# Fitting a helical minibinder to MJ1654

This site on MJ1654, an uncharacterized protein from Methanocaldococcus jannaschii, mixes arginines and lysines with aromatic and aliphatic side chains. A binder faces the problem of covering greasy surface without stripping water from charges that it cannot pair.

Target sequence: MGYPTPIKLGLSAPINVPLIYKTGEKMRYVAYKIYPEEFLNNEVVDNALIIEGRKVRRVRILGKVENINVGNIISFYVDGVNVRYFEEKPVYIEEGDIVDVIGRPRTYDGEKYIMAEIIRKRDERWIKLRDLEIKKTRKYLLERAELYEEENEEMSLEEEVYTEILNSDVIKDKILAIIENVGEITYEELAEKINIPEEDLEKYLSELKESGDIFEPRPGVYKVL

Starting minibinder, 67 residues in three helices: MSKEFDDRMFELLIQIIELFDDDKELHNYNVLEDYVFEISSGPFSKEQEDEMLRILVNALKAVKARR

Backbone model:
């Protein structure tokens, strides 16, 4: 069962590093719950919505469906936000439905839209819940989103060191998630999945062994404690 | 997927979000709610529904115990 590893993740997530989790074989960013007007009023740059100086790569909106167009793809609007669905799995929506959408910001031909990953029908009660969710989680989530620097100035040496330190915790969490998903993994398999320099991977594995999060039952093989 | 499952999910989530207030609780809510939403869009078994509800019930109990 492809259960996410939030059970092992009782840790606070680092700032400036987006939250991630695993479902099945995919690593995904936690979707940032936003109001539809926030998508409309902010720019999409390099497939990220820019909100308050942060890059948000996966969004969640809740709103009313309008103007459904069915062709090779399905497109519609959710409280004015264009949503496009490219997958073969059918989605059953009607004009006026309230829908909850996870997707990724995109631009094409000067138009921004959400490339939908998940679309689900809800009812009006969920609007109030979404408002509470946004209000309570906004600061926490934005602090953990990637910084956006429109320009331009070189990052200072202190900022570069600080960023590297924060990224190590994210990478360690990714390593733990991979090992937990497979159960027992060789160094070579892990190196292929994590796609980081081997010097860094060896360092992180050593640190995770010292912290007691993993062990090496035999040379070159790793398992979660 | 079912209306009954959605109703129970809604009831649990609104209680949890109203109560929690620290980074660990917010982290766990965001990860678990996103995960539950993702798998609830596809076909899943009654066992999976029960597991998701049990996780949320336990989260609610933990938050209430801190109060």
């Amino acid at each position: 069962m492809g259960y996410p590893t939030p059970i092992k993740l009782g840790l606070s997530a680092p700032i400036n590093v987006p939250l991630i989790y695993k479902t099945g074989e995919k690593m995904r960013y936690v979707a940032y719950k936003i109001y539809p007007e926030e998508f409309l009023n902010n720019e999409v740059v390099d497939n990220a919505l820019i909100i308050e100086g942060r890059k948000v790569r996966r969004v969640r909106i809740l709103g009313k469906v309008e103007n459904i167009n069915v062709g090779n793809i399905i497109s519609f609007y959710v409280d004015g936000v264009n949503v496009r669905y490219f997958e073969e799995k059918p989605v059953y929506i009607e004009e006026g439905d309230i829908v909850d959408v996870i997707g990724r910001p995109r631009t094409y031909d000067g138009e921004k839209y959400i490339m939908a990953e998940i679309i689900r029908k809800r009812d009006e009660r969920w609007i109030k819940l979404r408002d509470l969710e946004i209000k309570k989680t906004r600061k926490y989530l934005l602090e953990r989103a990637e910084l956006y620097e429109e320009e331009n100035e070189e990052m200072s040496l202190e900022e570069e060191v600080y960023t590297e330190i924060l990224n190590s915790d994210v990478i360690k969490d990714k390593i733990l998630a991979i090992i937990e998903n497979v159960g027992e993994i060789t160094y070579e398999e892990l190196a292929e999945k994590i796609n980081i320099p081997e010097e860094d991977l060896e360092k992180y594995l050593s640190e995770l062994k010292e912290s007691g999060d993993i062990f090496e039952p035999r040379p070159g093989v790793y398992k979660v404690l | 997927m079912s209306k009954e499952f959605d109703d129970r999910m809604f009831e649990l989530l609104i209680q949890i979000i109203e109560l929690f207030d620290d980074d660990k609780e917010l982290h766990n809510y965001n990860v678990l709610e996103d995960y539950v939403f993702e798998i609830s869009s596809g076909p899943f078994s009654k066992e999976q529904e029960d597991e998701m509800l049990r996780i949320l019930v336990n989260a609610l109990k933990a938050v209430k115990a801190r109060r």

None of these binders has been made or assayed; all structures and binding effects are predictions. Each candidate is compared with the baseline, the best design so far. Mutated residues always belong to the binder, and the partners they contact belong to the target.

## The charged contacts of helices 1 and 2

The first candidate combines M1→P and D6→E. M1 grazes target R120, while D6 forms salt bridges with R120 and R122. With these mutations, predicted binding appears enhanced, and both enter the baseline. P1 and E6 keep the same partners, so their contacts do not explain the gain.

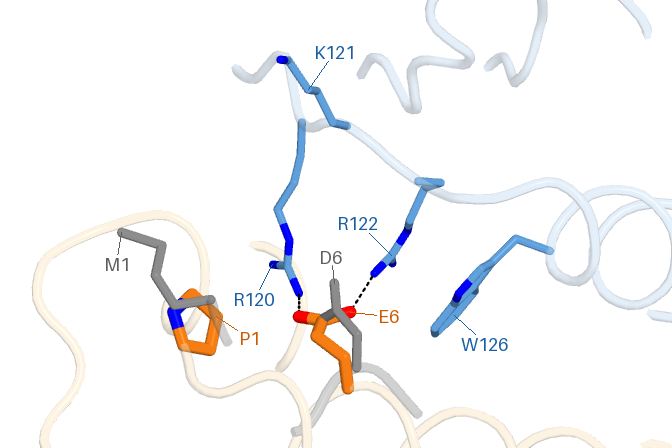
M1→P and D6→E beside target R120, R122 and W126, with old side chains in gray, new ones in orange and target residues in blue. Only one of the repeated predictions is pictured each time, with dashes for its possible hydrogen bonds; the text goes by what most predictions agree on, which may be fewer bonds.

Next come D34→E and E38→D in helix 2. D34 lies against target Y21, V30 and A31 and pairs with R60; E38 hydrogen-bonds to Y21 and pairs with R28. Modelled engagement improves slightly, and both are kept. E34 trades R60 for R58, reaches I102 and hydrogen-bonds to Y21, while D38 retains Y21 and R28. Charge is unchanged, so side-chain reach probably makes the difference.

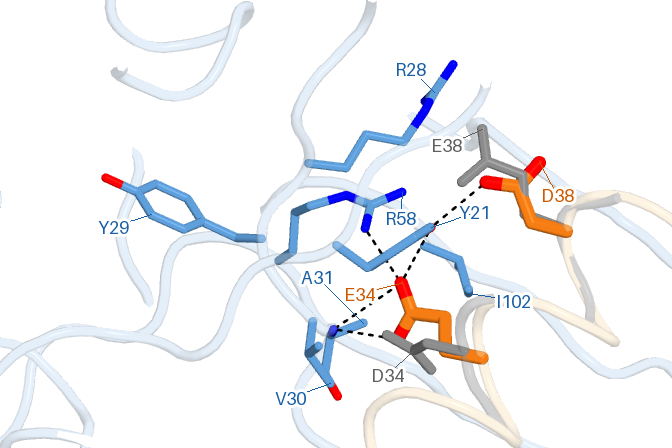
D34→E and E38→D among target Y21, R28, R58 and I102.

Another candidate carries L19→E, D23→E, S41→W and M52→I. L19 brushes target K136, D23 rests on Y140, S41 hydrogen-bonds to R120, and M52 has no lasting partner. The computed verdict is neutral, and the baseline stands. E23 pairs with R144, I52 meets P18, and W41 spreads over Y85, K89, I118 and R120. Extra contact need not help, perhaps because lost hydrogen bonds offset it.

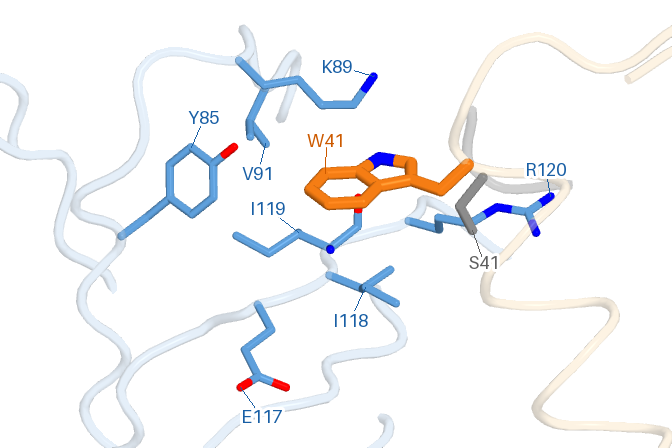
S41→W near target Y85, K89, I118 and R120.

## Along the target's N-terminal loop

K24→W and H27→F alter the start of helix 2, where K24 touches target L9 and G10, and H27 contacts I7 and L19 and hydrogen-bonds to Y140. The predicted result is a loss, so neither is kept. W24 covers L9 through A13, but F27 cannot form the hydrogen bond, and binder D23 and L26 also leave Y140. Losing that region may outweigh the added loop coverage.

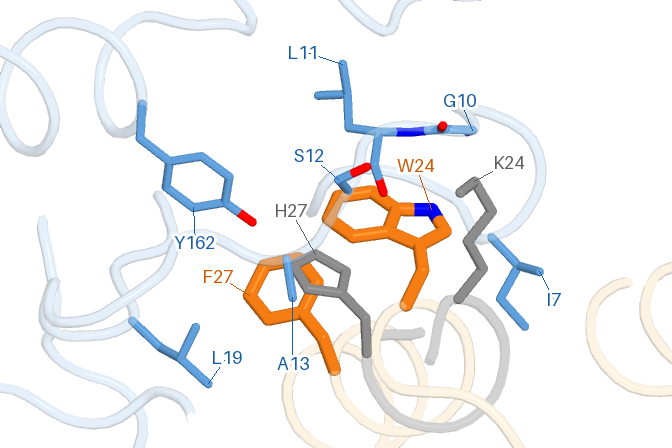
K24→W and H27→F with target G10, L11, L19 and Y162.

The next set is H27→E, Y35→M, D38→E and M52→H. H27 and D38 hydrogen-bond to target Y140 and Y21 respectively, Y35 bonds to the backbone of G2 and Y3, and M52 is unengaged. In the model, the complex is about as stable as before, leaving the baseline unchanged. E27 pairs with R144, M35 lies along P4 to P6, and H52 hydrogen-bonds to Y3, plausibly replacing what is lost.

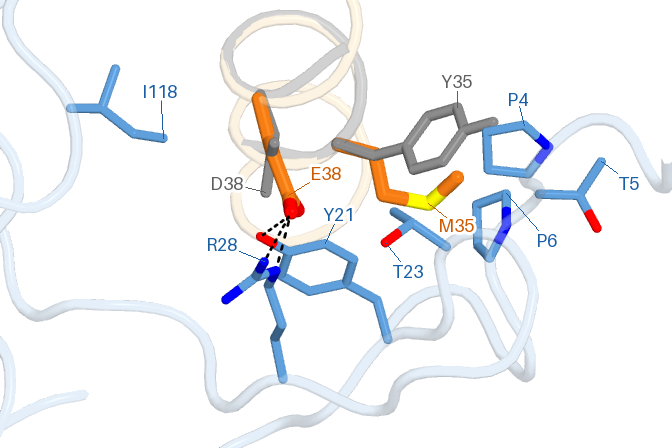
Y35→M and D38→E near target P4, P6, Y21 and R28.

I14→L and K24→E change a helix 1 residue resting on target L129 and L132 and the lysine beside L9 and G10. In silico, this looks like a wash, and the pair is set aside. L14 only skims its partners and E24 has no stable contact, suggesting that the original contacts contribute little.

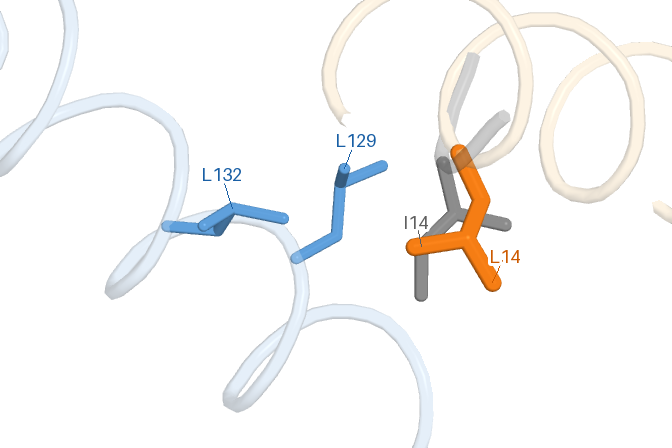
I14→L facing target L129 and L132.

## Against the target's helical face

Y29→D and V36→W both fall in helix 2. Y29 lies against target E133 and hydrogen-bonds to it, whereas V36 has no regular partner. Predicted binding appears greatly diminished, and both are dropped. The binder shifts, W36 meets Y3, and D29 pairs with K33 and R60 but sits near the negative E133. Repulsion, loss of the tyrosine or the new bulk could each be responsible.

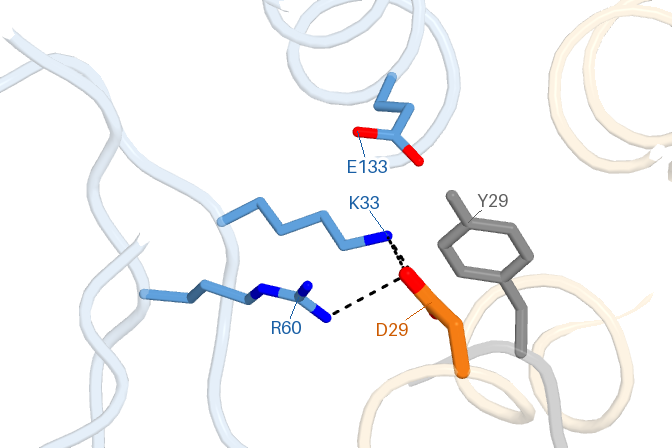
Y29→D with target K33, R60 and E133, the old binder superimposed on the new pose.

P1→E and E18→Q sit at opposite ends of helix 1. P1 lightly touches target R120, and E18 bonds through its backbone to K136. Computed engagement is comparable to the baseline, which stays. E1 gains a salt bridge to R120 as binder E6 loses one, possibly an even trade. Q18 keeps the backbone bond, which needs no particular side chain.

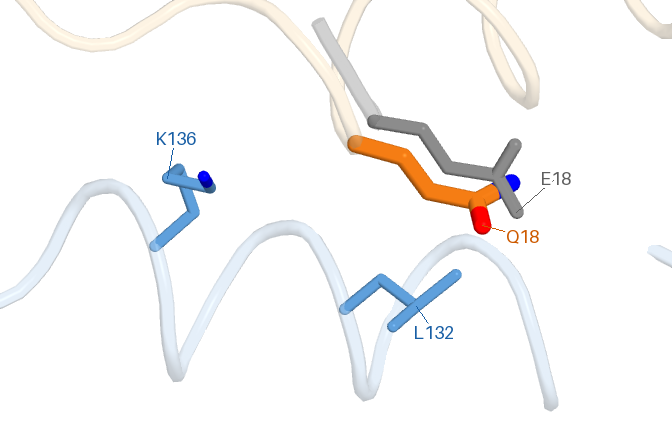
E18→Q beside target L132 and K136.

I14→L and K24→E return, now with F20→A and N30→L. I14 and K24 have the partners described above; F20, in a loop, bonds through its backbone to target K136, and N30 sits against T137 and L141. The predicted verdict is favorable, and all four join the baseline.

L14 touches L129, A20 keeps the backbone bond, E24 settles along I7 to L9, and L30 adds target L19 to its partners. Leucine plausibly suits these largely nonpolar surroundings better than an amide, which is costly to remove from water. The earlier neutral result for the returning pair points toward positions 20 and 30, though neither is isolated.

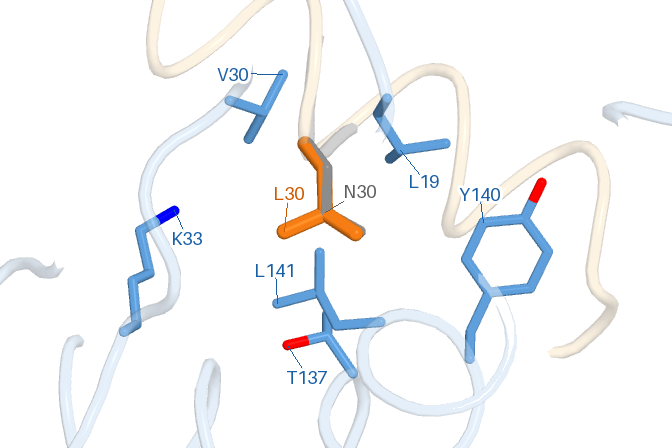
N30→L among target L19, T137 and L141.

## Around target Y3 and its neighbors

In helix 3, M52→H and I55→Q replace residues that graze target M1 and rest on Y3, respectively. The computed call is no change, so neither is adopted. Both new side chains contact Y3, suggesting that this patch accepts polar as well as greasy partners.

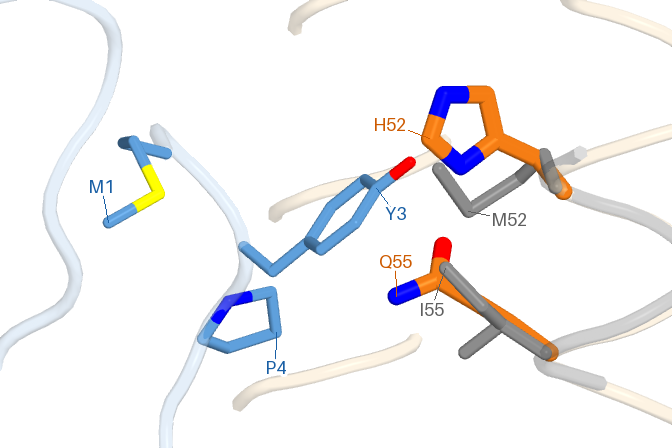
M52→H and I55→Q near target M1, Y3 and P4.

Y35→F removes a hydroxyl from the ring lying on target G2, Y3, P4 and Y21, while V36→I enlarges a residue just within reach of R120. The modelled complex is essentially unaffected, and the baseline holds. I36 finds no consistent partner, and F35 covers much the same surface as tyrosine, so the hydroxyl seems dispensable.

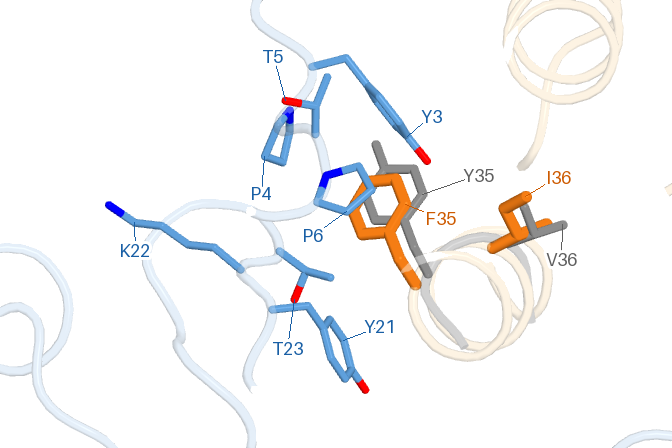
Y35→F and V36→I with target Y3, P4, P6 and Y21.

L13→I, E24→I, I39→L and E51→M span all three helices. L13 touches target W126, E24 lines I7 to L9, I39 brushes T23, and E51 meets M1. Computationally this looks like a tie, and none is retained. I13 adds L129 and I24 moves to G10 and L11, while L39 and M51 make little or no contact. These small exchanges may cancel.

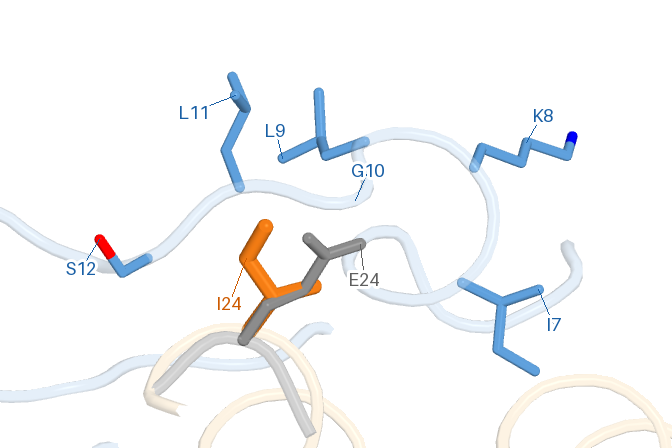
E24→I along target residues I7 to S12.

## Helix 2 across the strands and loops

A20→Q accompanies F37→D. A20 bonds through its backbone to target K136; F37 nestles among I102, I118, D100, R60, R120 and R122. Predicted binding appears sharply diminished, and the candidate is discarded. Q20 preserves the backbone bond, and D37 forms salt bridges with all three arginines, but it loses both isoleucines and approaches the negative D100. Although the mutations are not separated, the likely lesson is that charge pairing cannot replace a well-seated ring.

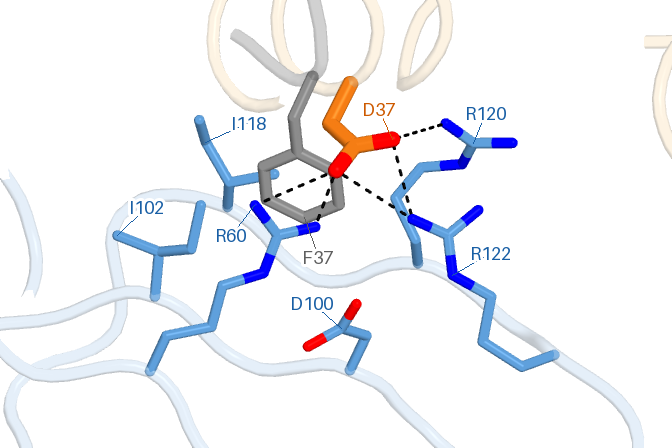
F37→D among target R60, D100, I102, I118, R120 and R122.

H27→N comes with Q48→E, I55→Q and V57→E. H27 contacts target I7, L19 and Y140, I55 touches Y3, and the other two lack steady partners. Modelled engagement roughly matches the baseline, which remains. E48 reaches Y3 as Q55 loosens, and N27 keeps the hydrogen bond to Y140, so a smaller polar group apparently suffices.

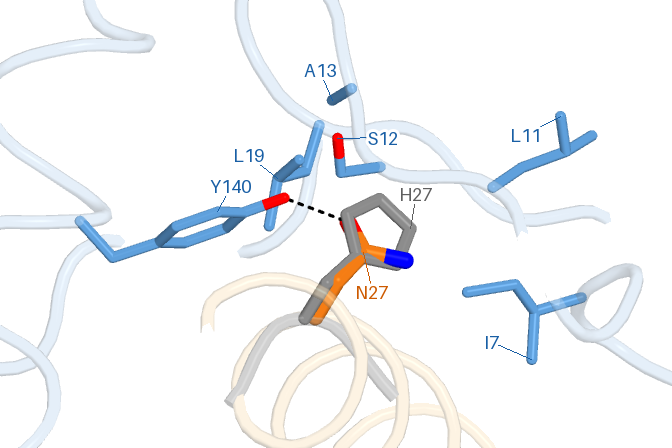
H27→N near target I7, L19 and Y140.

E33→D shortens the acid paired with target K33 and R60, and D38→E lengthens the one contacting Y21, R28 and I118. The predicted verdict is neutral, and neither is carried forward. E38 loses the Y21 hydrogen bond, but both acids keep their salt bridges, which may explain why either length serves.

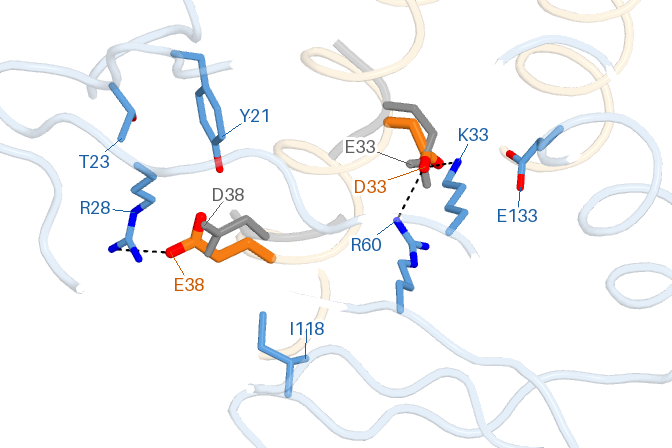
E33→D and D38→E with target Y21, R28, K33 and R60.

## Helix 1 beside target R125 and W126

E6→W and F10→Y alter the acid paired with target R120 and R122 and the ring lying on R125, W126 and L129. The computed call is no change, so the baseline stays. Y10 keeps its packing and bonds to the R125 backbone. W6 lies against R120, R122 and W126, perhaps making up for the lost salt bridges.

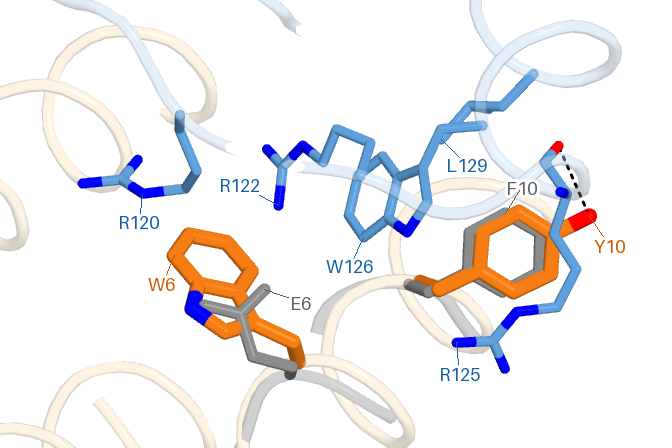
E6→W and F10→Y beside target R120, R122, R125 and W126.

F10→E and Y29→R put charges in place of that same phenylalanine and the tyrosine bonded to target E133. In the model, the complex is strongly destabilized, and both are rejected. No reliable pose emerges, so new contacts cannot be read and neither mutation can be singled out.

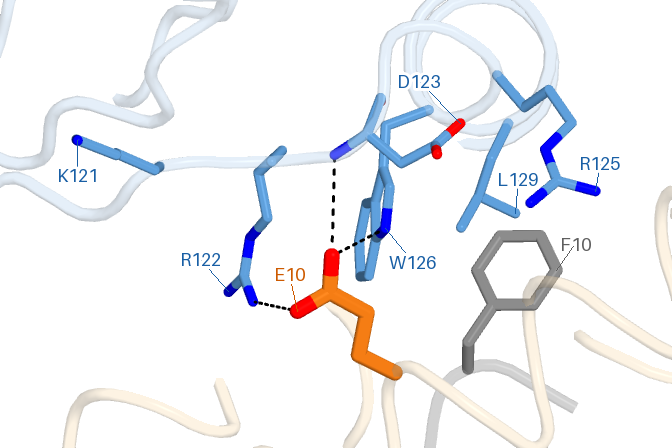
F10→E with target R122, D123, R125, W126 and L129.

D7→W and F10→Q replace the acid paired with target R125 and the ring on R125, W126 and L129. In silico, this looks like a wash, and the baseline is retained. W7 leans on R125, while Q10 hydrogen-bonds to R125 and still touches W126. Position 10 apparently need not be aromatic, at least with tryptophan nearby.

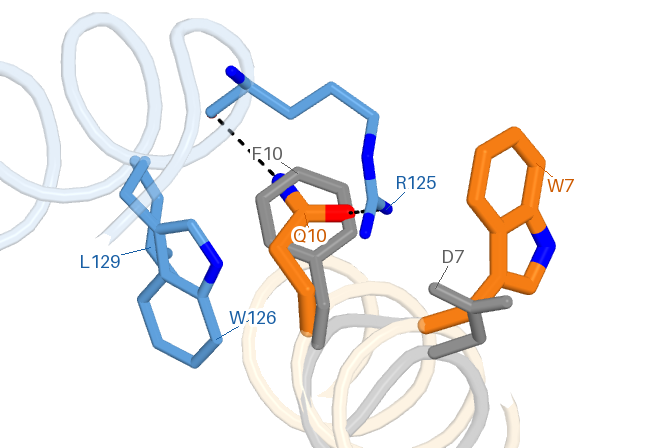
D7→W and F10→Q near target R125, W126 and L129.

## The whole interface

The best design carries M1→P, D6→E, I14→L, F20→A, K24→E, N30→L, D34→E and E38→D. It is predicted to bind far better than the start, with a confidently modelled interface.

Final sequence: PSKEFEDRMFELLLQIIELADDDEELHNYLVLEEYVFDISSGPFSKEQEDEMLRILVNALKAVKARR

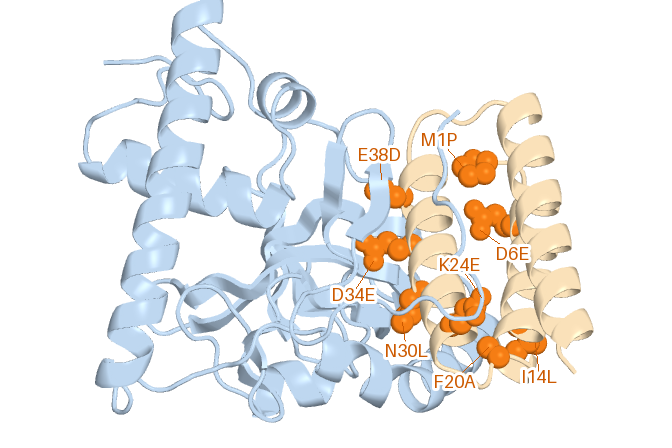
The final complex, with the target pale blue, the binder pale orange and side chains that differ from the start as orange spheres.

The predictions favor a binder whose helix 2 combines nonpolar packing with well-placed acids. That means phenylalanine at 37 against target I102 and I118, tyrosine at 29 against E133, and probably leucine at 30 between L19 and L141. Acids at binder positions 33, 34 and 38 meet the target's positive charges, with a possible slight preference for glutamate at 34 and either length accepted at the others. Because the mutations come in groups, these assignments remain inferences.

Helix 1 covers target W126 and L129, with phenylalanine, tyrosine or glutamine tolerated at binder position 10 in the combinations tried. Binder positions 35, 52 and 55 are also permissive. The predictions disfavor combinations that put a charge at 29 or aspartate at 37, or that place large aromatics at both 24 and 27. Glutamate at 10 and tryptophan at 36 share suspicion with their partner mutations, and added contact alone is no guarantee of better predicted binding.